Interviewer: The target is an acyl carrier protein from Planctomycetota: MLADVNIEKEVTSIVAEVTELEESEIWEKRDADFFKDLEIDSLLALEILALIEKKFKIQIPEEKLVDITSLNATIEMTKSTIEGK

The starting nanobody, numbered sequentially along its chain, is: QVQLVESGGGLVQAGDSLRLSCAASGRTDDILLMAWFRQAPGKEREFVAAIIRSYGRTYYADSVRGRFTISKDNAKNTVNLRMNSLKSEDTAIYYCAAVERLGLKDKFAPEKFEYWGQGTQVTVSS

A model of the two together, with the target as the first chain:
Amino acid sequence: MLADVNIEKEVTSIVAEVTELEESEIWEKRDADFFKDLEIDSLLALEILALIEKKFKIQIPEEKLVDITSLNATIEMTKSTIEGK
Amino acid sequence: QVQLVESGGGLVQAGDSLRLSCAASGRTDDILLMAWFRQAPGKEREFVAAIIRSYGRTYYADSVRGRFTISKDNAKNTVNLRMNSLKSEDTAIYYCAAVERLGLKDKFAPEKFEYWGQGTQVTVSS
Repeated sequence: MLADVNIEKEVTSIVAEVTELEESEIWEKRDADFFKDLEIDSLLALEILALIEKKFKIQIPEEKLVDITSLNATIEMTKSTIEGK
Repeated sequence: QVQLVESGGGLVQAGDSLRLSCAASGRTDDILLMAWFRQAPGKEREFVAAIIRSYGRTYYADSVRGRFTISKDNAKNTVNLRMNSLKSEDTAIYYCAAVERLGLKDKFAPEKFEYWGQGTQVTVSS
């Protein structure tokens, strides 16, 4: 759906910005483990959550940090949070 | 533009407590994290503590963990540093700093921080 594509694009952009990698590289690695493969620790994961909250004007509880395990997982968490509002 | 103003520094004795405050003003909505740094004479600025504005998660340098507490009041756009059990090695100029993004490398390096206060002197005598 168009809304899902916008979420994918925006979350990919956020993760690319935080990791300082190109969006195409982040998308290519969309199933890669954030900690092991991209060196994203809990501080950076909270940065990603804060940026997602700002972009989509939603509130994401810190408990969702466990869902920040890959780009795809982050996209699905974001979709779920937006839809469950 | 963000402006940061520290207050609360002073001269205290070892074992005392002191509370620093940092007021942020201007376009503060985009601030991710606020932090305290310190610089002792002849040394480089070093990280002390940080707090994420949105989530309140805190981070501490090993040298202050358990003695210092960082806290925030988002309604007043302030960050506080409660310093307990002060030691002579805590003597330094303490700086408030803020950043909109940290990124992967050198997360608490002073070079990552875009906004800085003027500093407030803390002196701990024996």

Designer: All structures and effects on binding here are computed, not measured.

Interviewer: The first round pairs D30N in CDR1 with G103N in CDR3. D30 forms a salt bridge with target K54, while G103 grazes target V18, E20, L44 and E47. What happens?

Designer: The pair ranks worse, with no reliable placement on the target, so the starting design remains the baseline. Losing the charge or crowding the glycine's position could each be responsible.

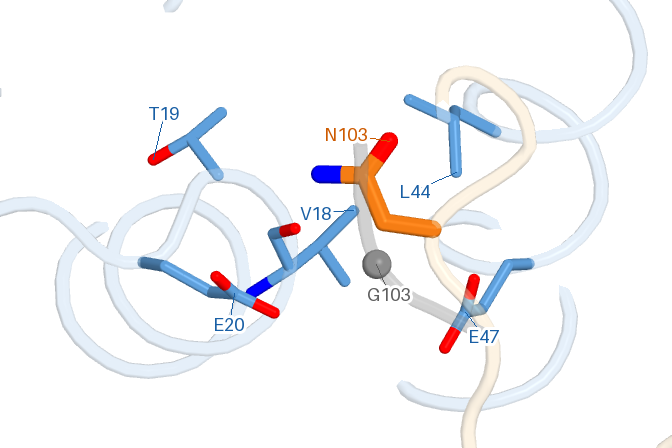
G103N overlaid on the earlier pose near target V18, T19, E20, L44 and E47, with the old side chain gray, the new one orange and target residues blue. In every panel, a dashed line is a polar contact in that particular model; the description keeps to bonds found in a majority of the models.

Interviewer: Next is Y55D in CDR2. The tyrosine lies against target L46, L49, A50, E53 and E62, and hydrogen-bonds to E53 and the I60 backbone.

Designer: It is predicted to impair binding and is dropped. No trustworthy pose emerges. Aspartate probably covers too little of the hydrophobic patch, and it brings negative charge toward the target's glutamates.

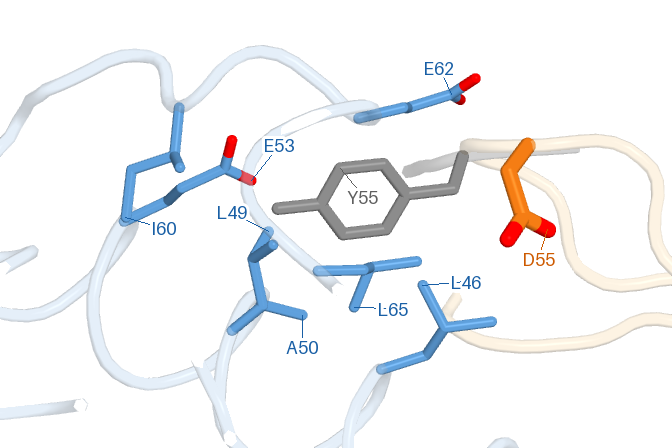
Y55D with target L46, L49, A50, E53, I60, E62 and L65.

Interviewer: What about L32F in CDR1, where leucine rests against target E47?

Designer: It is favored by the calculation and becomes the baseline. Phenylalanine keeps E47 and also reaches target L43, L46 and A50, so the larger ring likely buries more of the helix's nonpolar face. Binder G103 gains a backbone hydrogen bond to E47, although binder L104 loses target T19 and binder K112 loses its salt bridge to target E20.

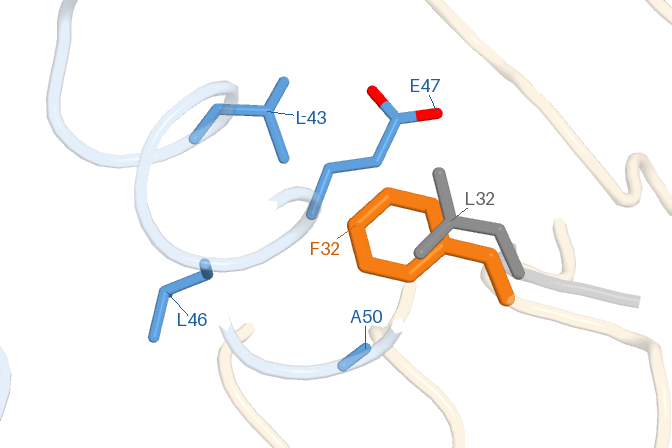
L32F with target L43, L46, E47 and A50.

Interviewer: Now R57K and Y59A together, in CDR2. R57 touches target L46 and forms a salt bridge with E62, and Y59 leans on target L43.

Designer: The pair is predicted to be harmless, ranking about level, and the baseline stays. K57 keeps L46 and trades the salt bridge for a hydrogen bond to target S42, while A59 has no lasting contact. Binder L33 takes up L43 as F32 leaves it, L104 bonds to the target V18 backbone, and K112 regains target E20. Gains and losses may cancel.

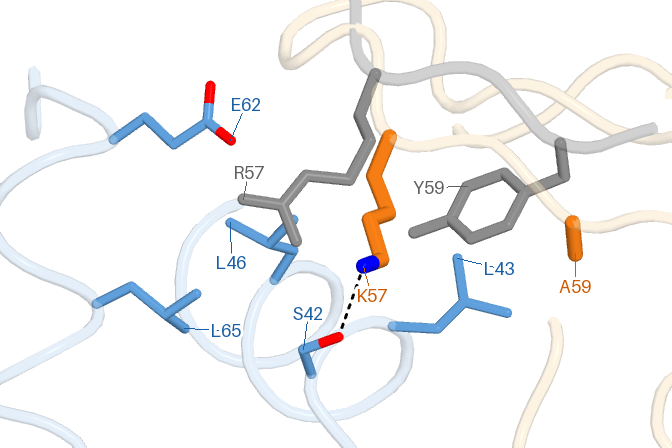
R57K and Y59A with target S42, L43, L46, E62 and L65.

Interviewer: And Y59V alone, replacing that same tyrosine against target L43?

Designer: It ranks far worse, has no dependable pose and is discarded. Losing the ring cannot be the whole explanation, since alanine is tolerated alongside R57K. Valine's branching may fit poorly, or R57K may compensate in that pair.

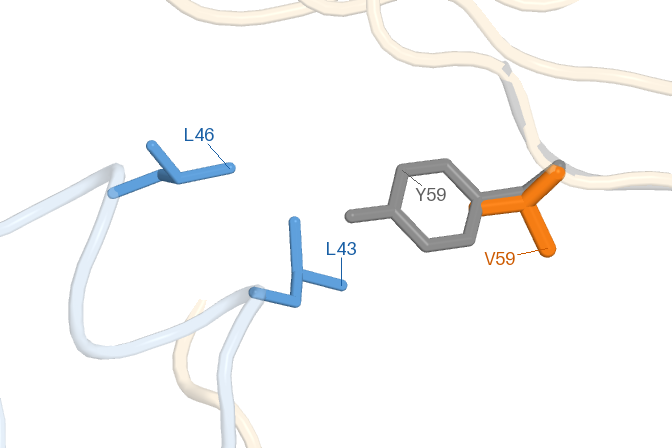
Y59V overlaid on the earlier pose near target L43 and L46.

Interviewer: How does Y55N fare? In this baseline, the tyrosine covers target L46, L49, A50 and E62 and hydrogen-bonds to E53 and the I60 backbone.

Designer: It is far inferior by the score, with no credible complex, so Y55 stays. Asparagine is neutral, which suggests charge is not aspartate's only problem. Both short residues lack the ring's broad surface and the reach of its hydroxyl.

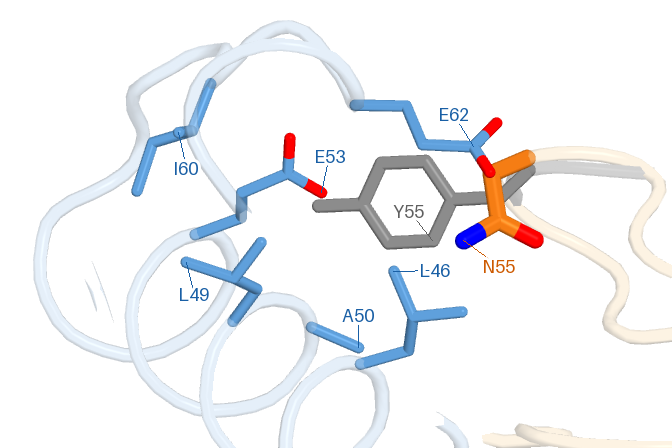
Y55N overlaid on the earlier pose near target L46, L49, A50, E53, I60 and E62.

Interviewer: Then comes G103P. The glycine's backbone now hydrogen-bonds to target E47.

Designer: The calculation disfavors it, and glycine is kept. Proline only brushes target L44, and binder Y55 loses contact with target E62. Proline has no backbone NH to donate and restricts the loop's shape, either of which could matter.

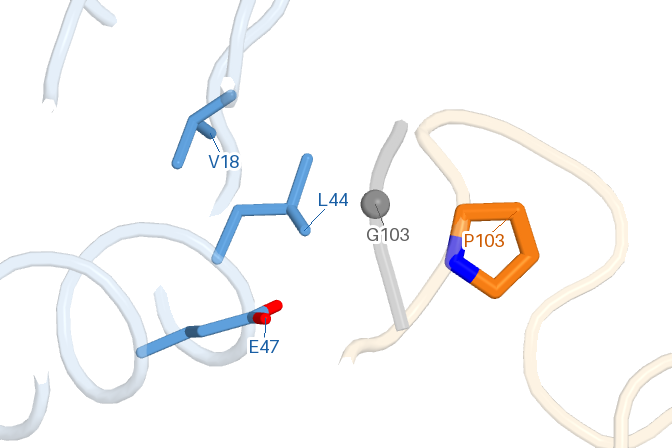
G103P with target V18, L44 and E47.

Interviewer: What of K105S in CDR3? The lysine has no persistent contact with the target.

Designer: It is predicted to be helpful and joins the baseline. Serine has no persistent contact either, so the contacts do not explain the gain.

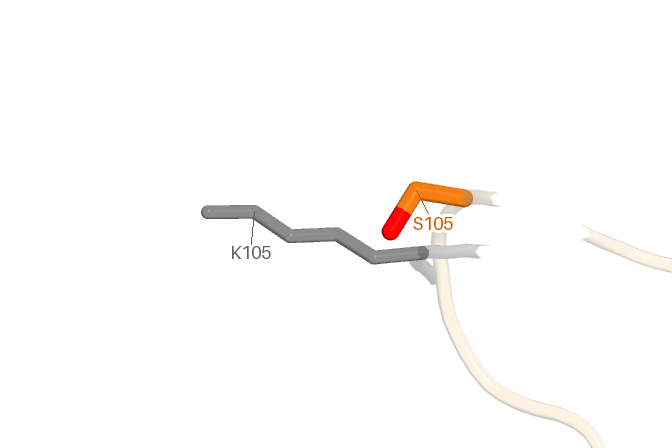
K105S, with no target residue close enough to be drawn.

Interviewer: The next round combines L33I in CDR1 with G103D. L33 skims target L43, and G103 has its backbone bond to target E47.

Designer: Together they rank far worse, with no reliable pose, and neither is kept. Aspartate beside E47 could be repelled or crowd the loop, but isoleucine's share cannot be separated out.

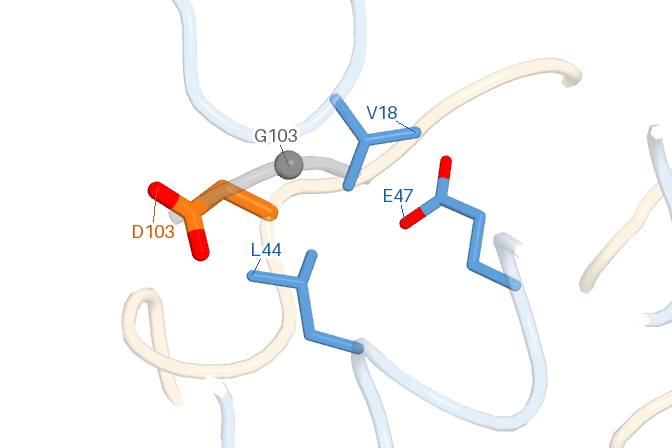
G103D overlaid on the earlier pose near target V18, L44 and E47.

Interviewer: And L102E in CDR3? The leucine sits against target L43, with its backbone hydrogen-bonded to E47.

Designer: That is predicted to impair binding severely, so leucine stays. The nanobody cannot be placed with confidence. A polar, charged side chain probably makes a poor substitute for hydrophobic bulk, especially beside another glutamate.

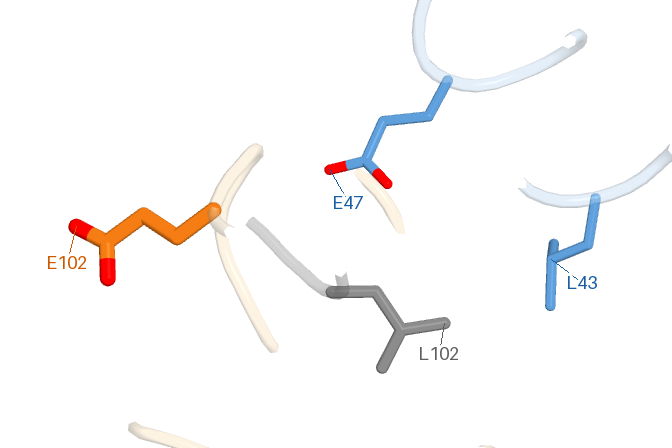
L102E overlaid on the earlier pose near target L43 and E47.

Interviewer: Back in CDR1 there is F32I. The ring spans target L43, L46, E47 and A50.

Designer: It is strongly disfavored by the calculation and yields no convincing pose, so F32 remains. Hydrophobicity alone seems insufficient. Phenylalanine outranks leucine and isoleucine, suggesting that reach and a flat face matter, while isoleucine's branch near the backbone may add strain.

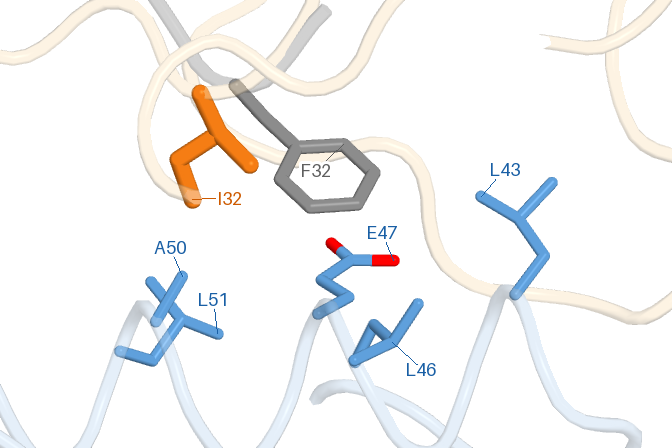
F32I with target L43, L46, E47, A50 and L51.

Interviewer: What about R101I with L104I, both in CDR3? R101 forms a salt bridge with target E17 and touches L51. L104 lies against target T19 and L44.

Designer: The pair is superior by the score and becomes the baseline. I101 gives up the salt bridge but touches E17. I104 keeps T19 and L44, adds target E20 and E39, and makes a backbone-to-backbone hydrogen bond with target V18. Binder S105 gains a hydrogen bond to E20, while binder K107 leaves target L43. The loop seems better seated, though neither substitution can take the credit alone.

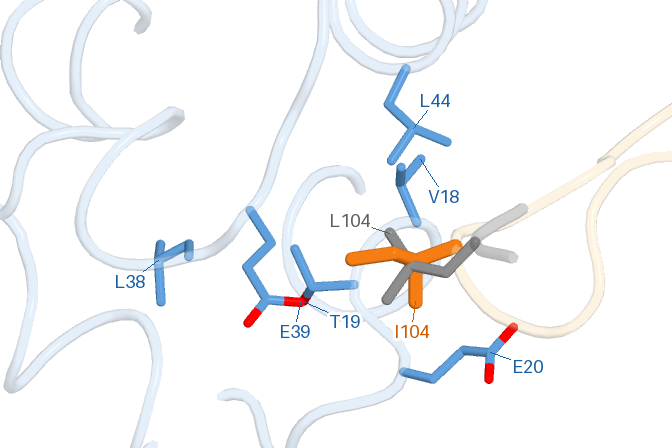
L104I with target V18, T19, E20, L38, E39 and L44.

Interviewer: Next is K107R in CDR3. The lysine forms a salt bridge with target D41 and rests on L44.

Designer: It is predicted to improve binding and is carried forward. Arginine keeps the salt bridge and lies on target L43 instead, as binder L102 loses that contact. Its broad, flat charged group may be better at pairing with D41 while the side chain covers a leucine.

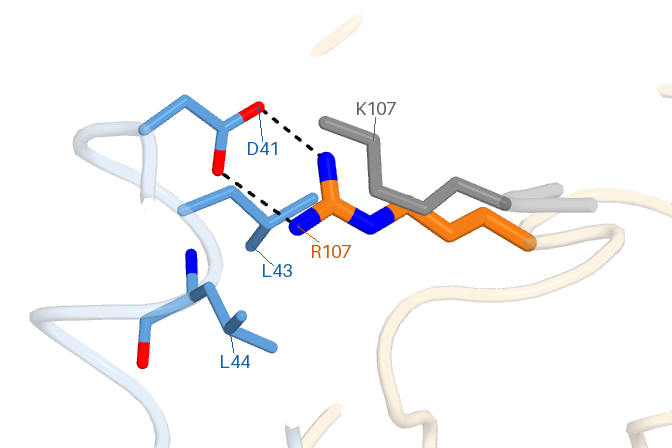
K107R with target D41, L43 and L44.

Interviewer: How about L102T? The leucine's steady contact is now just its backbone bond to target E47.

Designer: It ranks far worse and is set aside. Threonine keeps that bond and adds a side-chain hydrogen bond to E47, while binder Y55 loses target L49. These contacts hardly explain so large a drop. Taken with L102E, it suggests that leucine's nonpolar bulk helps hold the loop in shape.

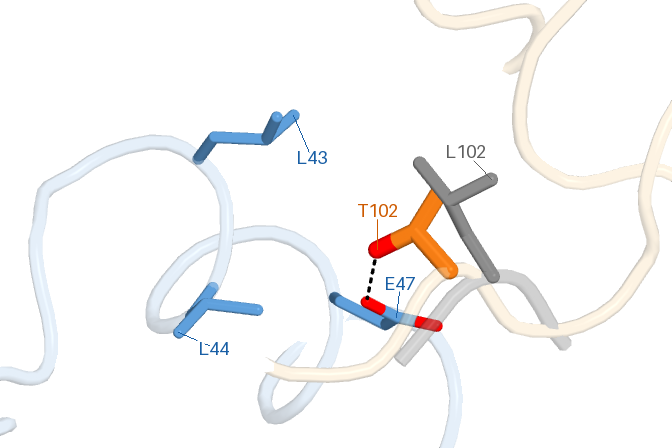
L102T with target L43, L44 and E47.

Interviewer: And R107H, where arginine pairs with target D41 and covers L43?

Designer: Histidine is inferior by the score, so arginine stays. H107 touches target L43 and L44, but offers D41 a hydrogen bond in place of the salt bridge. Binder I101 and L102 gain contact with target E17 and L43 respectively, while S105 loses its bond to target E20. Histidine is mostly uncharged, so full positive charge probably matters here.

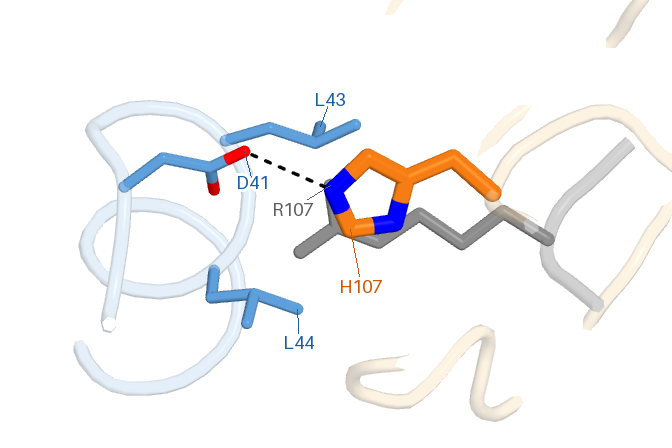
R107H with target D41, L43 and L44.

Interviewer: Now G103R with I104S. G103 bonds to target E47 through its backbone. I104 bonds to the target V18 backbone and nestles against T19, E20 and L44.

Designer: The pair is predicted to be harmful, leaving the baseline unchanged. R103 forms a salt bridge with target E17 and touches E20, but the E47 bond goes. S104 keeps the V18 bond and replaces the packing with hydrogen bonds to E20 and the T19 backbone. The new polar contacts apparently do not repay the losses.

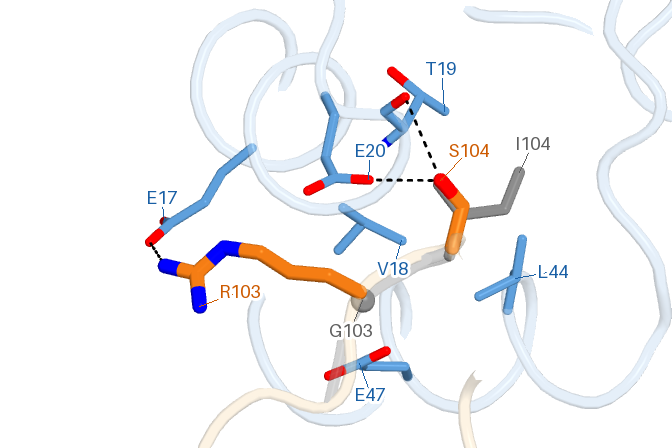
G103R and I104S with target E17, V18, T19, E20, L44 and E47.

Interviewer: What does G103R do alone, replacing that glycine bonded to target E47?

Designer: It ranks worse and is not kept. Arginine again reaches target E17 and E20 and gives up the E47 bond. Binder L102 gains target L43 and I104 gains target E39, but Y55 loses its bond to the target I60 backbone. Glycine's small size and flexibility probably let the loop approach E47, which would fit every replacement tried here.

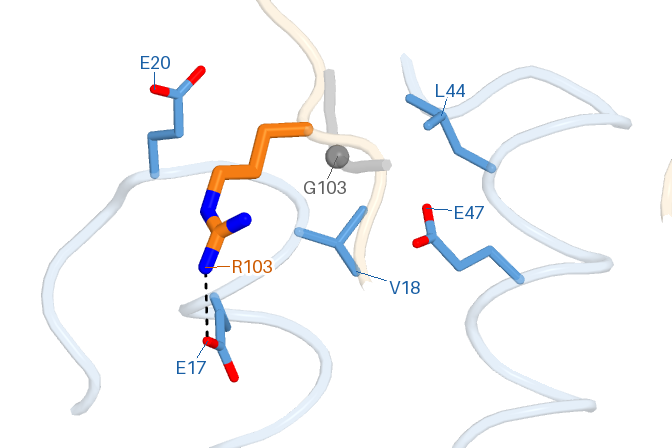
G103R with target E17, V18, E20, L44 and E47.

Interviewer: And G103R together with I101R? G103 has its E47 bond, and I101 only grazes target E17, E47 and L51.

Designer: The calculation strongly disfavors the pair, and it is dropped. Both arginines form salt bridges with target E17, with R101 also touching L51 and R103 touching E20. Binder Y55 loses target L49 and the I60 bond. The drop exceeds that of G103R alone, so isoleucine looks preferable at 101 in this setting. The arginines may compete for E17 and shift the nanobody.

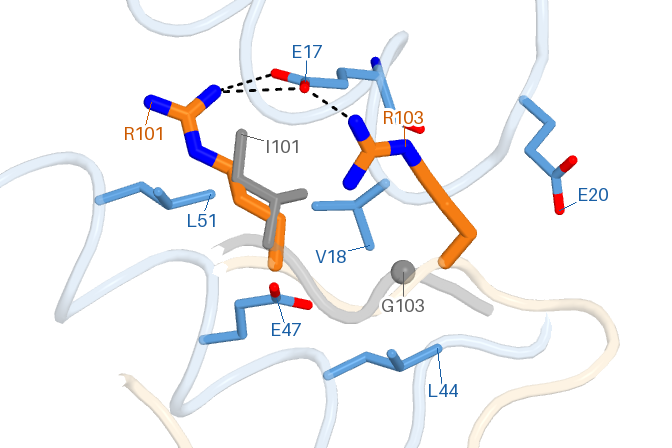
G103R and I101R with target E17, V18, E20, L44, E47 and L51.

Interviewer: Which design comes out best overall?

Designer: The one carrying L32F, R101I, L104I, K105S and K107R. It ranks far better than the start and has a confidently predicted interface, in which S105 hydrogen-bonds to target E20 through both backbone and side chain.

Its sequence is: QVQLVESGGGLVQAGDSLRLSCAASGRTDDIFLMAWFRQAPGKEREFVAAIIRSYGRTYYADSVRGRFTISKDNAKNTVNLRMNSLKSEDTAIYYCAAVEILGISDRFAPEKFEYWGQGTQVTVSS

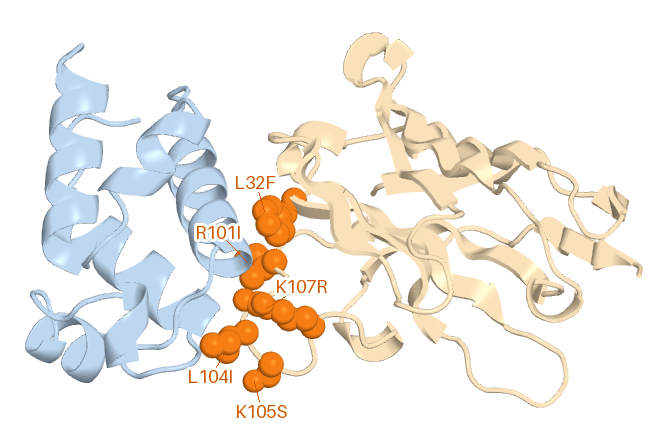
The final complex, with the target pale blue, the binder pale orange and side chains that differ from the start as orange spheres.

Interviewer: So what does this target want from a binder?

Designer: The predictions favor aromatic cover of the target's helical patch at L43, L46, L49 and A50. Binder F32 and Y55 supply it, with I52, Y59 and F108 alongside, and Y55 also bonds to target E53 and I60.

In CDR3, they favor leucine at 102 and glycine at 103, whose backbones hold target E47. Isoleucines at 101 and 104 are favored as a pair, with I104 against target V18, T19, E20 and L44, and serine is preferred to lysine at 105. Around the edge, arginine is the favored choice at 107 for target D41. Binder D30, R57 and K112 pair with target K54, E62 and E20, though none is tested alone.

The predictions argue against short polar residues at 55, isoleucine at 32, valine at 59, polar replacements at 102 and giving up glycine at 103. On this target, an extra salt bridge or hydrogen bond is not expected to help if it costs aromatic packing or the fit of the loop.